# Substitutions in an antibody against a LuxR-type domain

A leucine on a loop of the target, a bacterial HTH luxR-type domain-containing protein, lies against both chains of the starting antibody Fv. The light chain also extends across the neighboring helices. All structures and outcomes here are computed predictions, not laboratory measurements.

Target sequence: MKRKRSKRKVVREDRPKLLSRRESQVVELMGKGLSRAEISDRLGVSRKCVSVFIERARAKFHLKTALQLRHLAFRLEENRKMFLQ

Starting antibody: VH: DVQLQESGPSLVKPSQTLSLTCSVTGDSITSDYWSWIRKFPGNRLEYMGYVDTSGGTYYNPSLKSRISITRDTSKNQYYLDLNSVTTEDTATYYCANIQGEYWGQGTLVTVSA VL: DIVLTQSPATLSVTPGNSVSLSCRASQSVLFVVHWYQQKSHESPRLLIKYAFLRDSGIPSRFRGRGRGTRFRLSINSVETEDFGMYFCQQVYDKPYTFGGGTKLEIK

Backbone model:
């Protein structure tokens, strides 16, 4: 039985690519606790676009789930709070 | 293990085209974005541009139409061409992946008559 | 272009002491700042990604903090191999500009 792992190995070996400007904005807002709908409203883009940006950012950090990305985004916000102290 | 190495001339005359090659081993150049960055005398770093996974490019507006970045996927190399150079283009030139995880060793290019 | 201003330009320290290097952006770059070390005759070495994420193999004495326009790199208990140049880079908006650097030297 032939599996598609060789092509997905190229994907899973990809180093994090640079976040786009939009992807960075989405990750920041995730760290502030905004839902996809709230992010959509804030950035003036559709919820489908927000989901695409989330998926791209998740992949660029080599994370398996969007929940893991939200956890990372919360750590980024916590880092900001520590700096302002 | 990913390795990058710059190659090309170390001396270029004013008004000529500076041409450099970055050879990449340990990864396919279609799997990442690849940058050119230069360091001037006095430790100032300038981001010059990149080639993306599809062969698309970005160029720093400061270089206007003087810069071209191309690639050859069969050789796993990408290239810098900088036209109409002046002595102000004297710098150490680096190739790197876009996240800065891997850098070549750098090559000093002097522009002098 | 987003201008990154690093301070101080030179920082003299006795090994074993801790230091903090500053990077200030002319406008918000969110969290999207990388830090590099460059020793004489070497290529830049990535230390920190996205303000606080250490790159693989970077010792825990290197810590990044900050968001928006103000960022710091801390080196706890400086070791002799840490002397050299340190650069910040914003990678939020093109062109991806660098700071002017801080030279860390032995006191």
């Amino acid at each position: 039985m032939k599996r598609k792992r060789s092509k997905r190995k190229v994907v899973r070996e990809d180093r994090p690519k640079l976040l786009s400007r939009r992807e960075s904005q989405v990750v920041e807002l995730m760290g502030k606790g905004l839902s996809r709908a709230e992010i959509s409203d804030r950035l003036g883009v559709s919820r489908k676009c927000v989901s695409v940006f989330i998926e791209r950012a998740r992949a660029k950090f080599h994370l398996k789930t969007a929940l893991q990305l939200r956890h990372l985004a919360f750590r980024l916000e916590e880092n900001r709070k520590m700096f302002l102290q | 293990d990913v390795q990058l190495q710059e190659s090309g001339p170390s001396l270029v005359k004013p008004s000529q085209t500076l041409s450099l090659t970055c050879s990449v081993t340990g990864d396919s150049i279609t799997s990442d974005y690849w940058s050119w960055i230069r360091k001037f005398p006095g430790n100032r770093l300038e981001y010059m541009g990149y080639v993306d996974t599809s062969g698309g490019t970005y160029y720093n507006p400061s270089l206007k139409s003087r810069i071209s970045i191309t690639r050859d996927t069969s050789k796993n190399q990408y290239y810098l061409d900088l036209n109409s150079v002046t002595t102000e283009d004297t710098a150490t030139y680096y190739c790197a992946n876009i996240q800065g995880e891997y850098w070549g060793q750098g090559t000093l290019v002097t522009v002098s008559a | 272009d987003i201008v990154l201003t690093q301070s101080p330009a030179t920082l003299s320290v006795t090994p074993g002491n801790s230091v903090s290097l500053s990077c200030r952006a002319s406008q918000s770059v969110l969290f999207v700042v990388h830090w590099y070390q460059q020793k004489s005759h070497e290529s830049p070495r990535l230390l920190i990604k996205y303000a606080f994420l250490r790159d693989s193999g970077i010792p825990s004495r290197f810590r990044g903090r900050g968001r928006g326009t103000r960022f710091r790199l801390s080196i706890n208990s400086v070791e002799t191999e840490d002397f050299g140049m340190y650069f910040c880079q914003q990678v939020y908006d093109k062109p991806y500009t660098f700071g002017g650097g801080t030279k860390l030297e032995i006191k």

Numbering is sequential along each chain. Every candidate is made from the best design so far and compared with it.

## Light-chain Leu30Ser and Val32His

In CDR-L1, Leu30 rests on target Ser24, Gln25 and Glu28, while Val32 grazes Ser24. Hypothetically, would these substitutions make predicted binding worse or better?

Better, and both are kept. Light-chain Ser30 hydrogen-bonds to target Glu28, and His32 to target Ser24. Polar partners probably suit this polar helix face, though neither substitution can be credited alone.

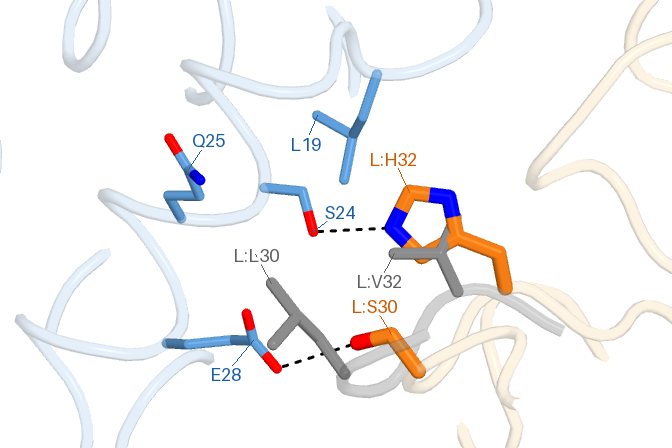
Light-chain Leu30Ser and Val32His near target Ser24 and Glu28, with old side chains gray, new ones orange and target residues blue. Throughout, dashed lines are the polar contacts of just the one model drawn; the text goes by what most predictions agree on, which may be fewer bonds.

## Heavy-chain Gln99Leu

Gln99, in CDR-H3, hydrogen-bonds to the backbone of target Lys17. Does leucine here make the antibody a weaker binder in the model?

Yes, much weaker. Leucine touches Lys17 but cannot make that bond, and light-chain Arg67 and Tyr92 lose polar contacts with target Glu28 and Arg21. Which loss matters is unclear.

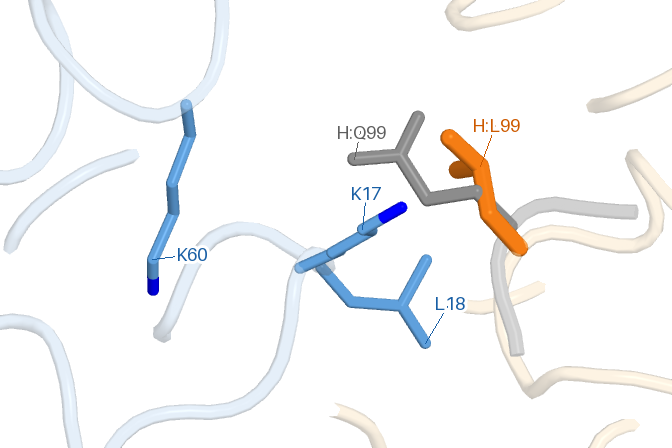
Heavy-chain Gln99Leu near target Lys17 and Leu18.

## Heavy-chain Gln99Asp and light-chain Phe31Thr

Heavy-chain Gln99 bonds to the target's Lys17 backbone, and light-chain Phe31, in CDR-L1, lies against target Leu19, Ser24, Glu28 and Leu76. Which is predicted to bind more strongly, this candidate or the best design so far?

The best design so far, by a wide margin. The candidate cannot be placed reliably on the target. Losing the broad phenyl ring may be responsible, but aspartate could contribute.

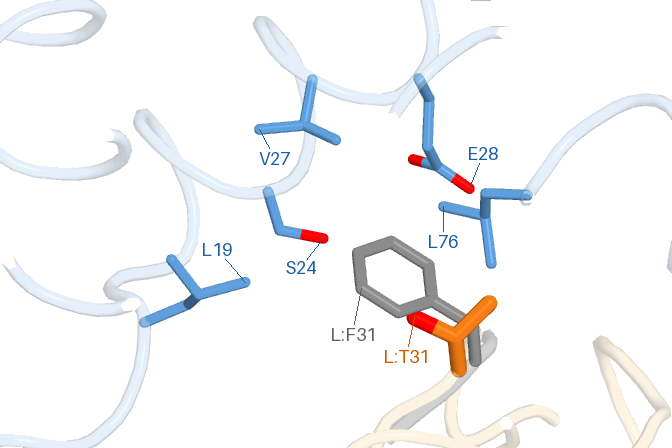
Light-chain Phe31Thr, overlaid on the earlier design's pose, near target Leu19, Ser24 and Leu76.

## Light-chain Tyr50Phe

Tyr50, in CDR-L2, touches target Leu19 and Phe61 and hydrogen-bonds to the Leu19 backbone. Would phenylalanine be expected to worsen binding or improve it?

It worsens predicted binding greatly. The ring still meets Phe61, but the bond disappears and the antibody shifts. Only a hydroxyl is removed, which suggests that it anchors the pose.

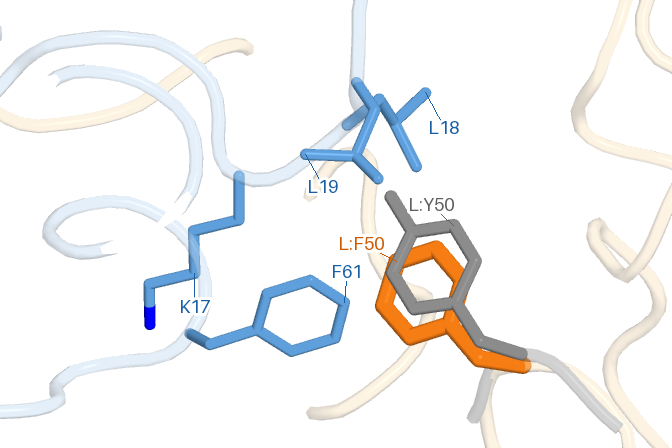
Light-chain Tyr50Phe near target Leu19 and Phe61.

## Light-chain Tyr50Leu and Phe52Leu

Tyr50 contacts target Leu19 and Phe61, while its CDR-L2 neighbor Phe52 covers target Leu72, Arg75, Leu76 and Asn79. Do two leucines weaken modelled binding?

Yes, severely, and no dependable pose emerges. Leucine preserves hydrophobicity but offers neither a hydroxyl nor a flat ring, and either loss may count.

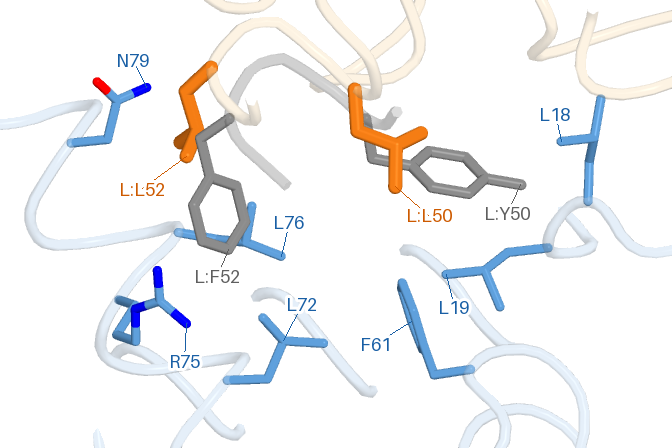
Light-chain Tyr50Leu and Phe52Leu near target Leu19, Phe61, Arg75 and Leu76.

## Heavy-chain Gln99Gly

The Gln99 side chain reaches from CDR-H3 to the target's Lys17 backbone. Which should bind more strongly, the glycine candidate or the best design so far?

The prediction heavily favors the best design so far. Glycine only brushes target Lys17 and Leu18. Removing the side chain may leave a gap or loosen the CDR.

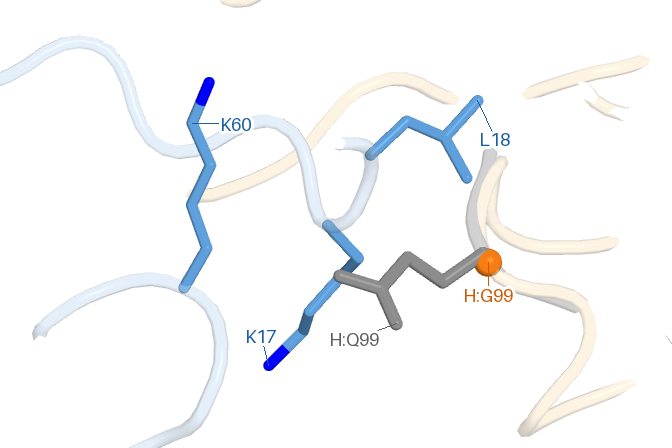
Heavy-chain Gln99Gly near target Lys17 and Leu18.

## Heavy-chain Ser31Ala and light-chain Leu53Met

Heavy-chain Ser31, in CDR-H1, skims target Lys17, and light-chain Leu53, in CDR-L2, sits against target Phe61 and Leu72. Hypothetically, would this pair make binding worse or better?

Worse, in the model. Yet the alanine's backbone hydrogen-bonds to Lys17 and methionine keeps both hydrophobic partners, so the contacts do not explain the decline.

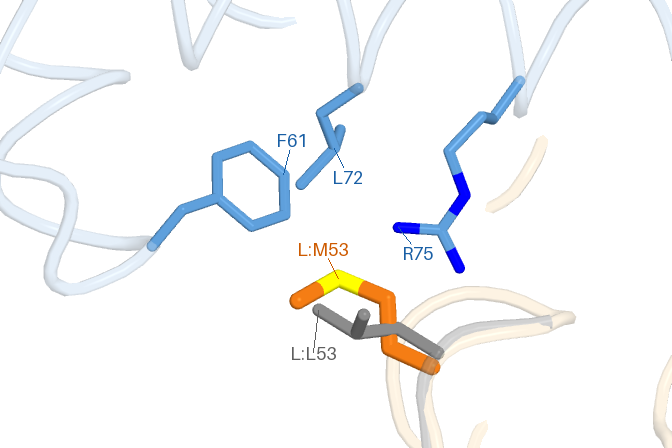
Light-chain Leu53Met near target Phe61 and Leu72.

## Light-chain Leu53Phe and Tyr96Ser

Leu53 meets target Phe61 and Leu72, and Tyr96, in CDR-L3, leans on target Leu18. Is this candidate predicted to be a weaker binder?

Yes, far weaker, with no trustworthy placement. Serine is probably too small to cover Leu18, although the bulkier phenylalanine may share the blame.

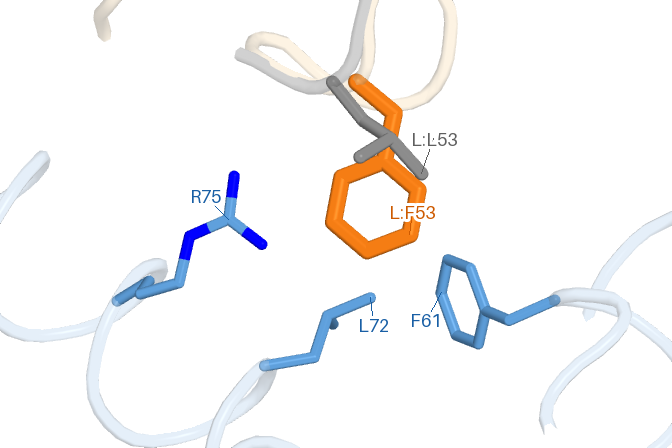
Light-chain Leu53Phe, overlaid on the earlier design's pose, near target Phe61 and Leu72.

## Light-chain Ala51Val

Ala51, in CDR-L2, has no consistent contact with the target. Between the valine candidate and the best design so far, which has the stronger computed binding?

The candidate appears stronger, and valine is carried forward. It makes only glancing contact with target Leu76 and Asn79, while light-chain Phe52 and Arg65 stop touching Asn79. Valine might steady the CDR, but the contacts give no clear explanation.

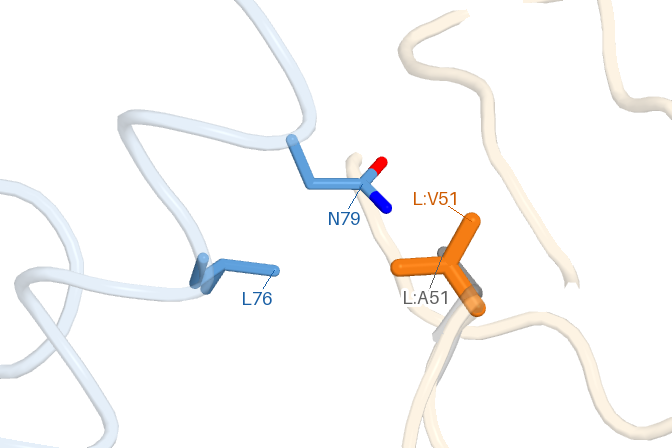
Light-chain Ala51Val near target Leu76 and Asn79.

## Light-chain Phe52Ser and Tyr92His

Phe52 now covers target Leu72, Arg75 and Leu76, and Tyr92, in CDR-L3, rests on target Arg21. Would these substitutions leave predicted binding worse or better?

Much worse. Serine hydrogen-bonds to target Asn79, but histidine finds no steady partner, and light-chain framework Gly64 and Gly66 lose their backbone bonds to Asn79. The new bond seems a poor exchange for the lost contacts.

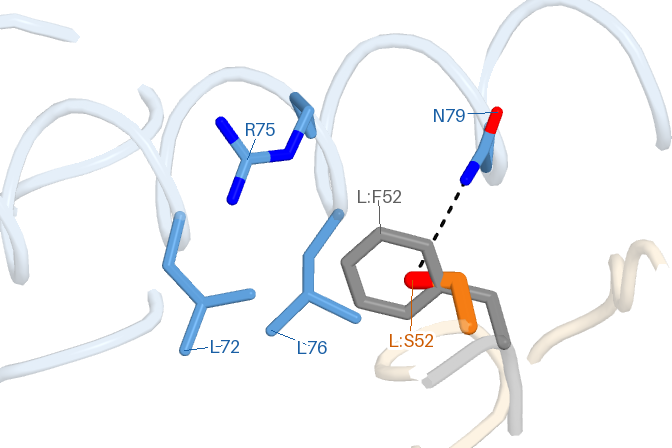
Light-chain Phe52Ser near target Leu72, Arg75, Leu76 and Asn79.

## Heavy-chain Gln99Glu

Gln99 still hydrogen-bonds to the target's Lys17 backbone. Does glutamate, similar in shape but negatively charged, weaken binding in the model?

No, predicted binding is about the same, and glutamine stays. Glutamate touches Lys17 without the backbone bond, so that bond looks dispensable. A long polar side chain may be enough here.

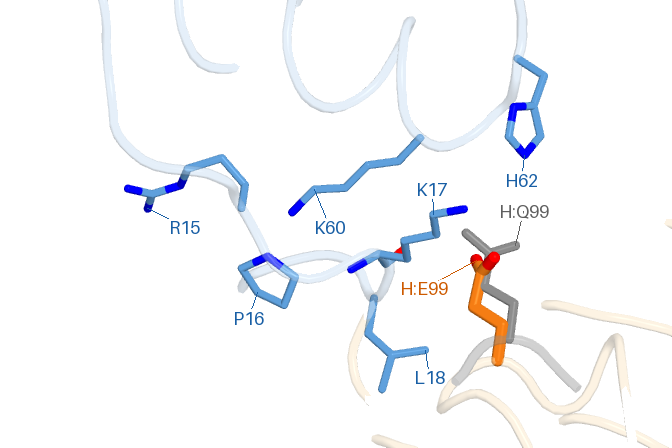
Heavy-chain Gln99Glu near target Lys17 and Leu18.

## Light-chain Phe31Tyr and Tyr96Ser

Phe31 lies among target Leu19, Ser24, Glu28 and Leu76, and Tyr96 touches target Leu18. Does the prediction put this candidate or the best design so far ahead?

The best design so far, by a long way. The candidate has no reliable pose. Both candidates carrying Tyr96Ser share this result, which casts suspicion on serine without clearing the new hydroxyl at position 31.

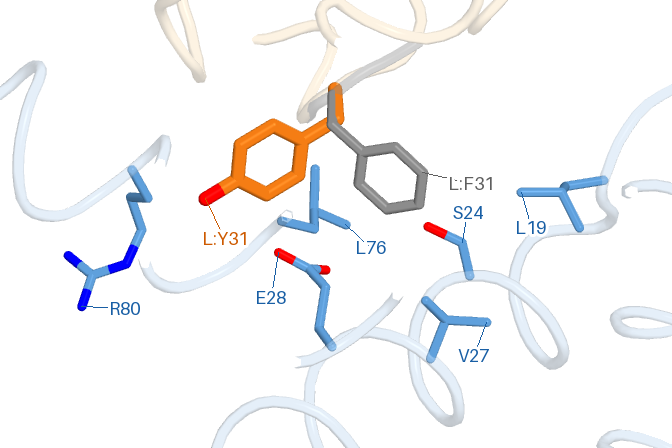
Light-chain Phe31Tyr, overlaid on the earlier design's pose, near target Leu19, Val27 and Leu76.

## Light-chain Tyr50Ile and Phe52Val

Tyr50 holds the target's Leu19 backbone and touches Phe61, while Phe52 spans target Leu72, Arg75 and Leu76. Hypothetically, would these branched replacements make binding worse or better?

Far worse, as modelled. Isoleucine touches target Phe61 and Leu72, and valine meets Leu76 and Asn79 while its backbone bonds to Arg75. The Leu19 bond is gone, however, consistent with a need for the tyrosine hydroxyl.

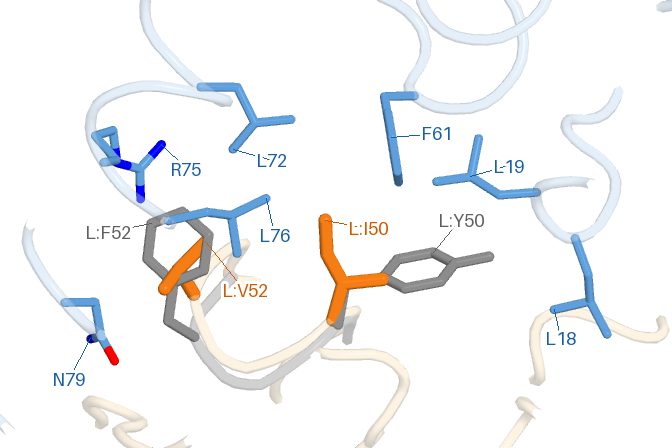
Light-chain Tyr50Ile and Phe52Val near target Leu19, Phe61, Arg75 and Leu76.

## Heavy-chain Asp32Ser and Asp52Ser

Asp32, in CDR-H1, grazes target Pro16 and Lys17, and Asp52, in CDR-H2, has no lasting target contact. Do two serines give a weaker predicted binder?

No, a stronger one, and both are kept. Heavy-chain Ser32 only brushes target Lys17, but Ser52 and nearby Tyr33 now hydrogen-bond to target Asp14. Heavy-chain Gln99 loses its backbone bond. Removing negative charge plausibly lets the acidic Asp14 approach, though the two substitutions are not separated.

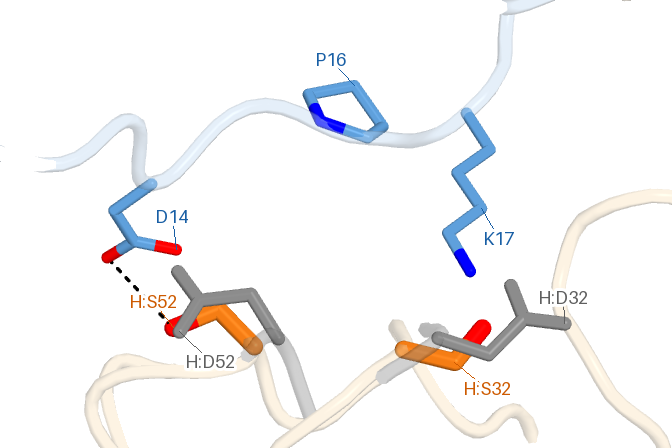
Heavy-chain Asp32Ser and Asp52Ser near target Asp14, Pro16 and Lys17.

## Heavy-chain Ser31Tyr and light-chain Leu53Phe

The backbone of heavy-chain Ser31 now bonds to target Lys17, and light-chain Leu53 touches target Phe61 and Leu72. Which is expected to bind more strongly, this candidate or the best design so far?

The best design so far. Tyrosine keeps the bond and reaches target Arg12. Phenylalanine adds target Leu76, but light-chain Phe52 and Arg67 lose contact with it, so the larger ring may be displacing its neighbors.

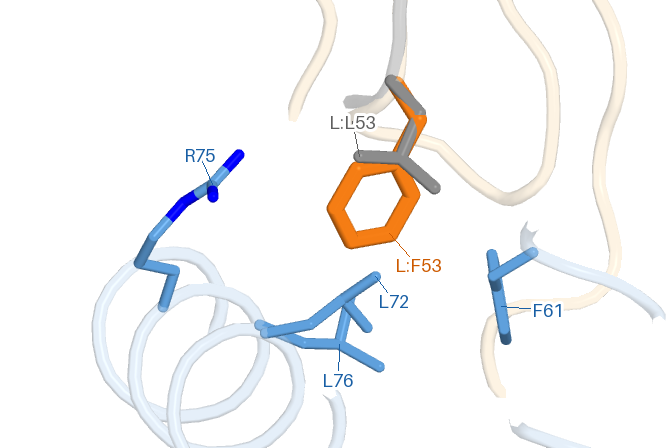
Light-chain Leu53Phe near target Phe61, Leu72 and Leu76.

## Light-chain Leu53Gly and Tyr96Trp

Leu53 sits on target Phe61 and Leu72, and Tyr96 on target Leu18. Would this pair be computed to bind worse or better?

Much worse. Tryptophan still meets Leu18, but glycine loses both partners, and the heavy chain gives up hydrogen bonds to target Asp14 and Lys17. An uncovered hydrophobic patch is a likely cost, and tryptophan's bulk may be another.

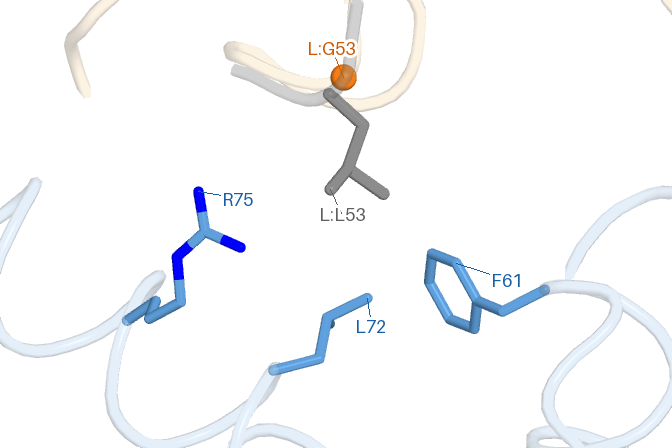
Light-chain Leu53Gly near target Phe61 and Leu72.

## Heavy-chain Tyr33Phe and light-chain Tyr92Glu

Heavy-chain Tyr33, in CDR-H1, hydrogen-bonds to target Asp14 and lies along Asp14, Arg15 and Pro16. Light-chain Tyr92 rests on target Arg21. Does this pair weaken predicted binding?

No, it is essentially unchanged, and neither substitution is kept. Phenylalanine retains the packing without the bonds, while glutamate forms a salt bridge with Arg21. Both may be harmless, or their effects may cancel.

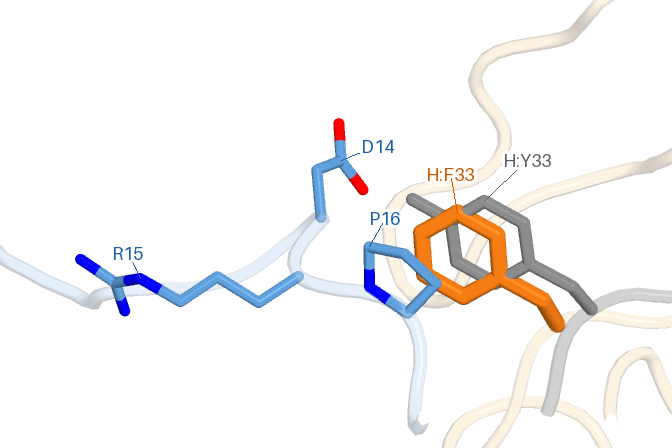
Heavy-chain Tyr33Phe near target Asp14, Arg15 and Pro16.

## Heavy-chain Ser32Asp and Gln99Leu

Ser32 brushes target Lys17, and Gln99 now lies against it without a hydrogen bond. Which binds more strongly in the model, this candidate or the best design so far?

Neither; they look about equivalent, so nothing changes. Aspartate forms a salt bridge with Lys17, and leucine touches target Lys17 and Leu18. The earlier Gln99Leu candidate also had heavy-chain Asp32, so heavy-chain Ser52 or light-chain Val51, both adopted since, may make leucine tolerable.

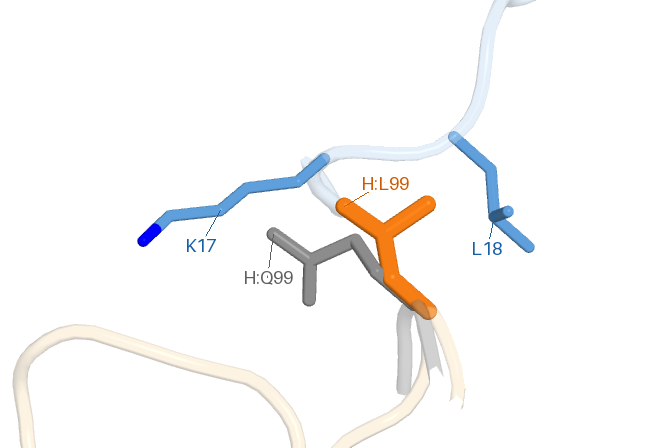
Heavy-chain Gln99Leu near target Lys17 and Leu18.

## The overall best design

The best design combines light-chain Leu30Ser, Val32His and Ala51Val with heavy-chain Asp32Ser and Asp52Ser. Its interface is modelled with confidence, and its predicted binding is far better than the starting antibody's.

Final antibody: VH: DVQLQESGPSLVKPSQTLSLTCSVTGDSITSSYWSWIRKFPGNRLEYMGYVSTSGGTYYNPSLKSRISITRDTSKNQYYLDLNSVTTEDTATYYCANIQGEYWGQGTLVTVSA VL: DIVLTQSPATLSVTPGNSVSLSCRASQSVSFHVHWYQQKSHESPRLLIKYVFLRDSGIPSRFRGRGRGTRFRLSINSVETEDFGMYFCQQVYDKPYTFGGGTKLEIK

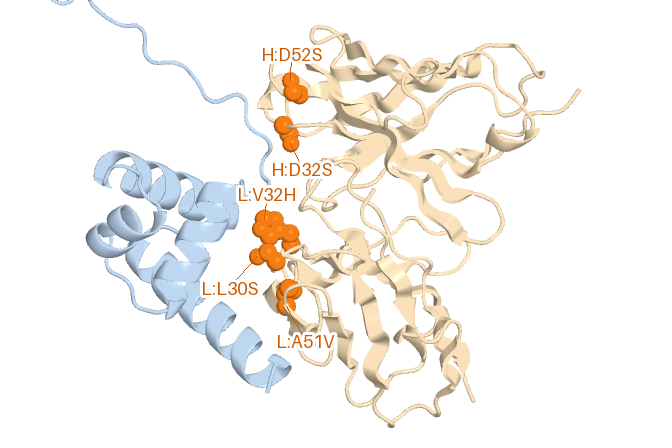
The final complex, with the target pale blue, the antibody pale orange and side chains that differ from the start as orange spheres.

## What this target wants

The predictions favor a hydrophobic center secured by light-chain Tyr50, whose hydroxyl reaches the target's Leu19 backbone. Around it, light-chain Phe31, Phe52 and Leu53 cover target Leu19, Phe61, Leu72 and Leu76, and light-chain Tyr96 covers target Leu18. Aromatic rings and a medium-sized leucine seem to suit these positions, although the evidence for all but Tyr50 comes from paired substitutions.

At the edges, the predictions favor polar partners: light-chain Ser30 and His32 for target Glu28 and Ser24, and neutral hydrogen-bonding groups such as heavy-chain Ser52 for target Asp14. Valine is preferred to alanine at light-chain 51. Glutamine or glutamate suits heavy-chain 99, where leucine depends on context.

They argue against removing the light-chain Tyr50 hydroxyl, shrinking the central side chains, putting glycine at heavy-chain 99 and, more tentatively, placing an acid at heavy-chain 52.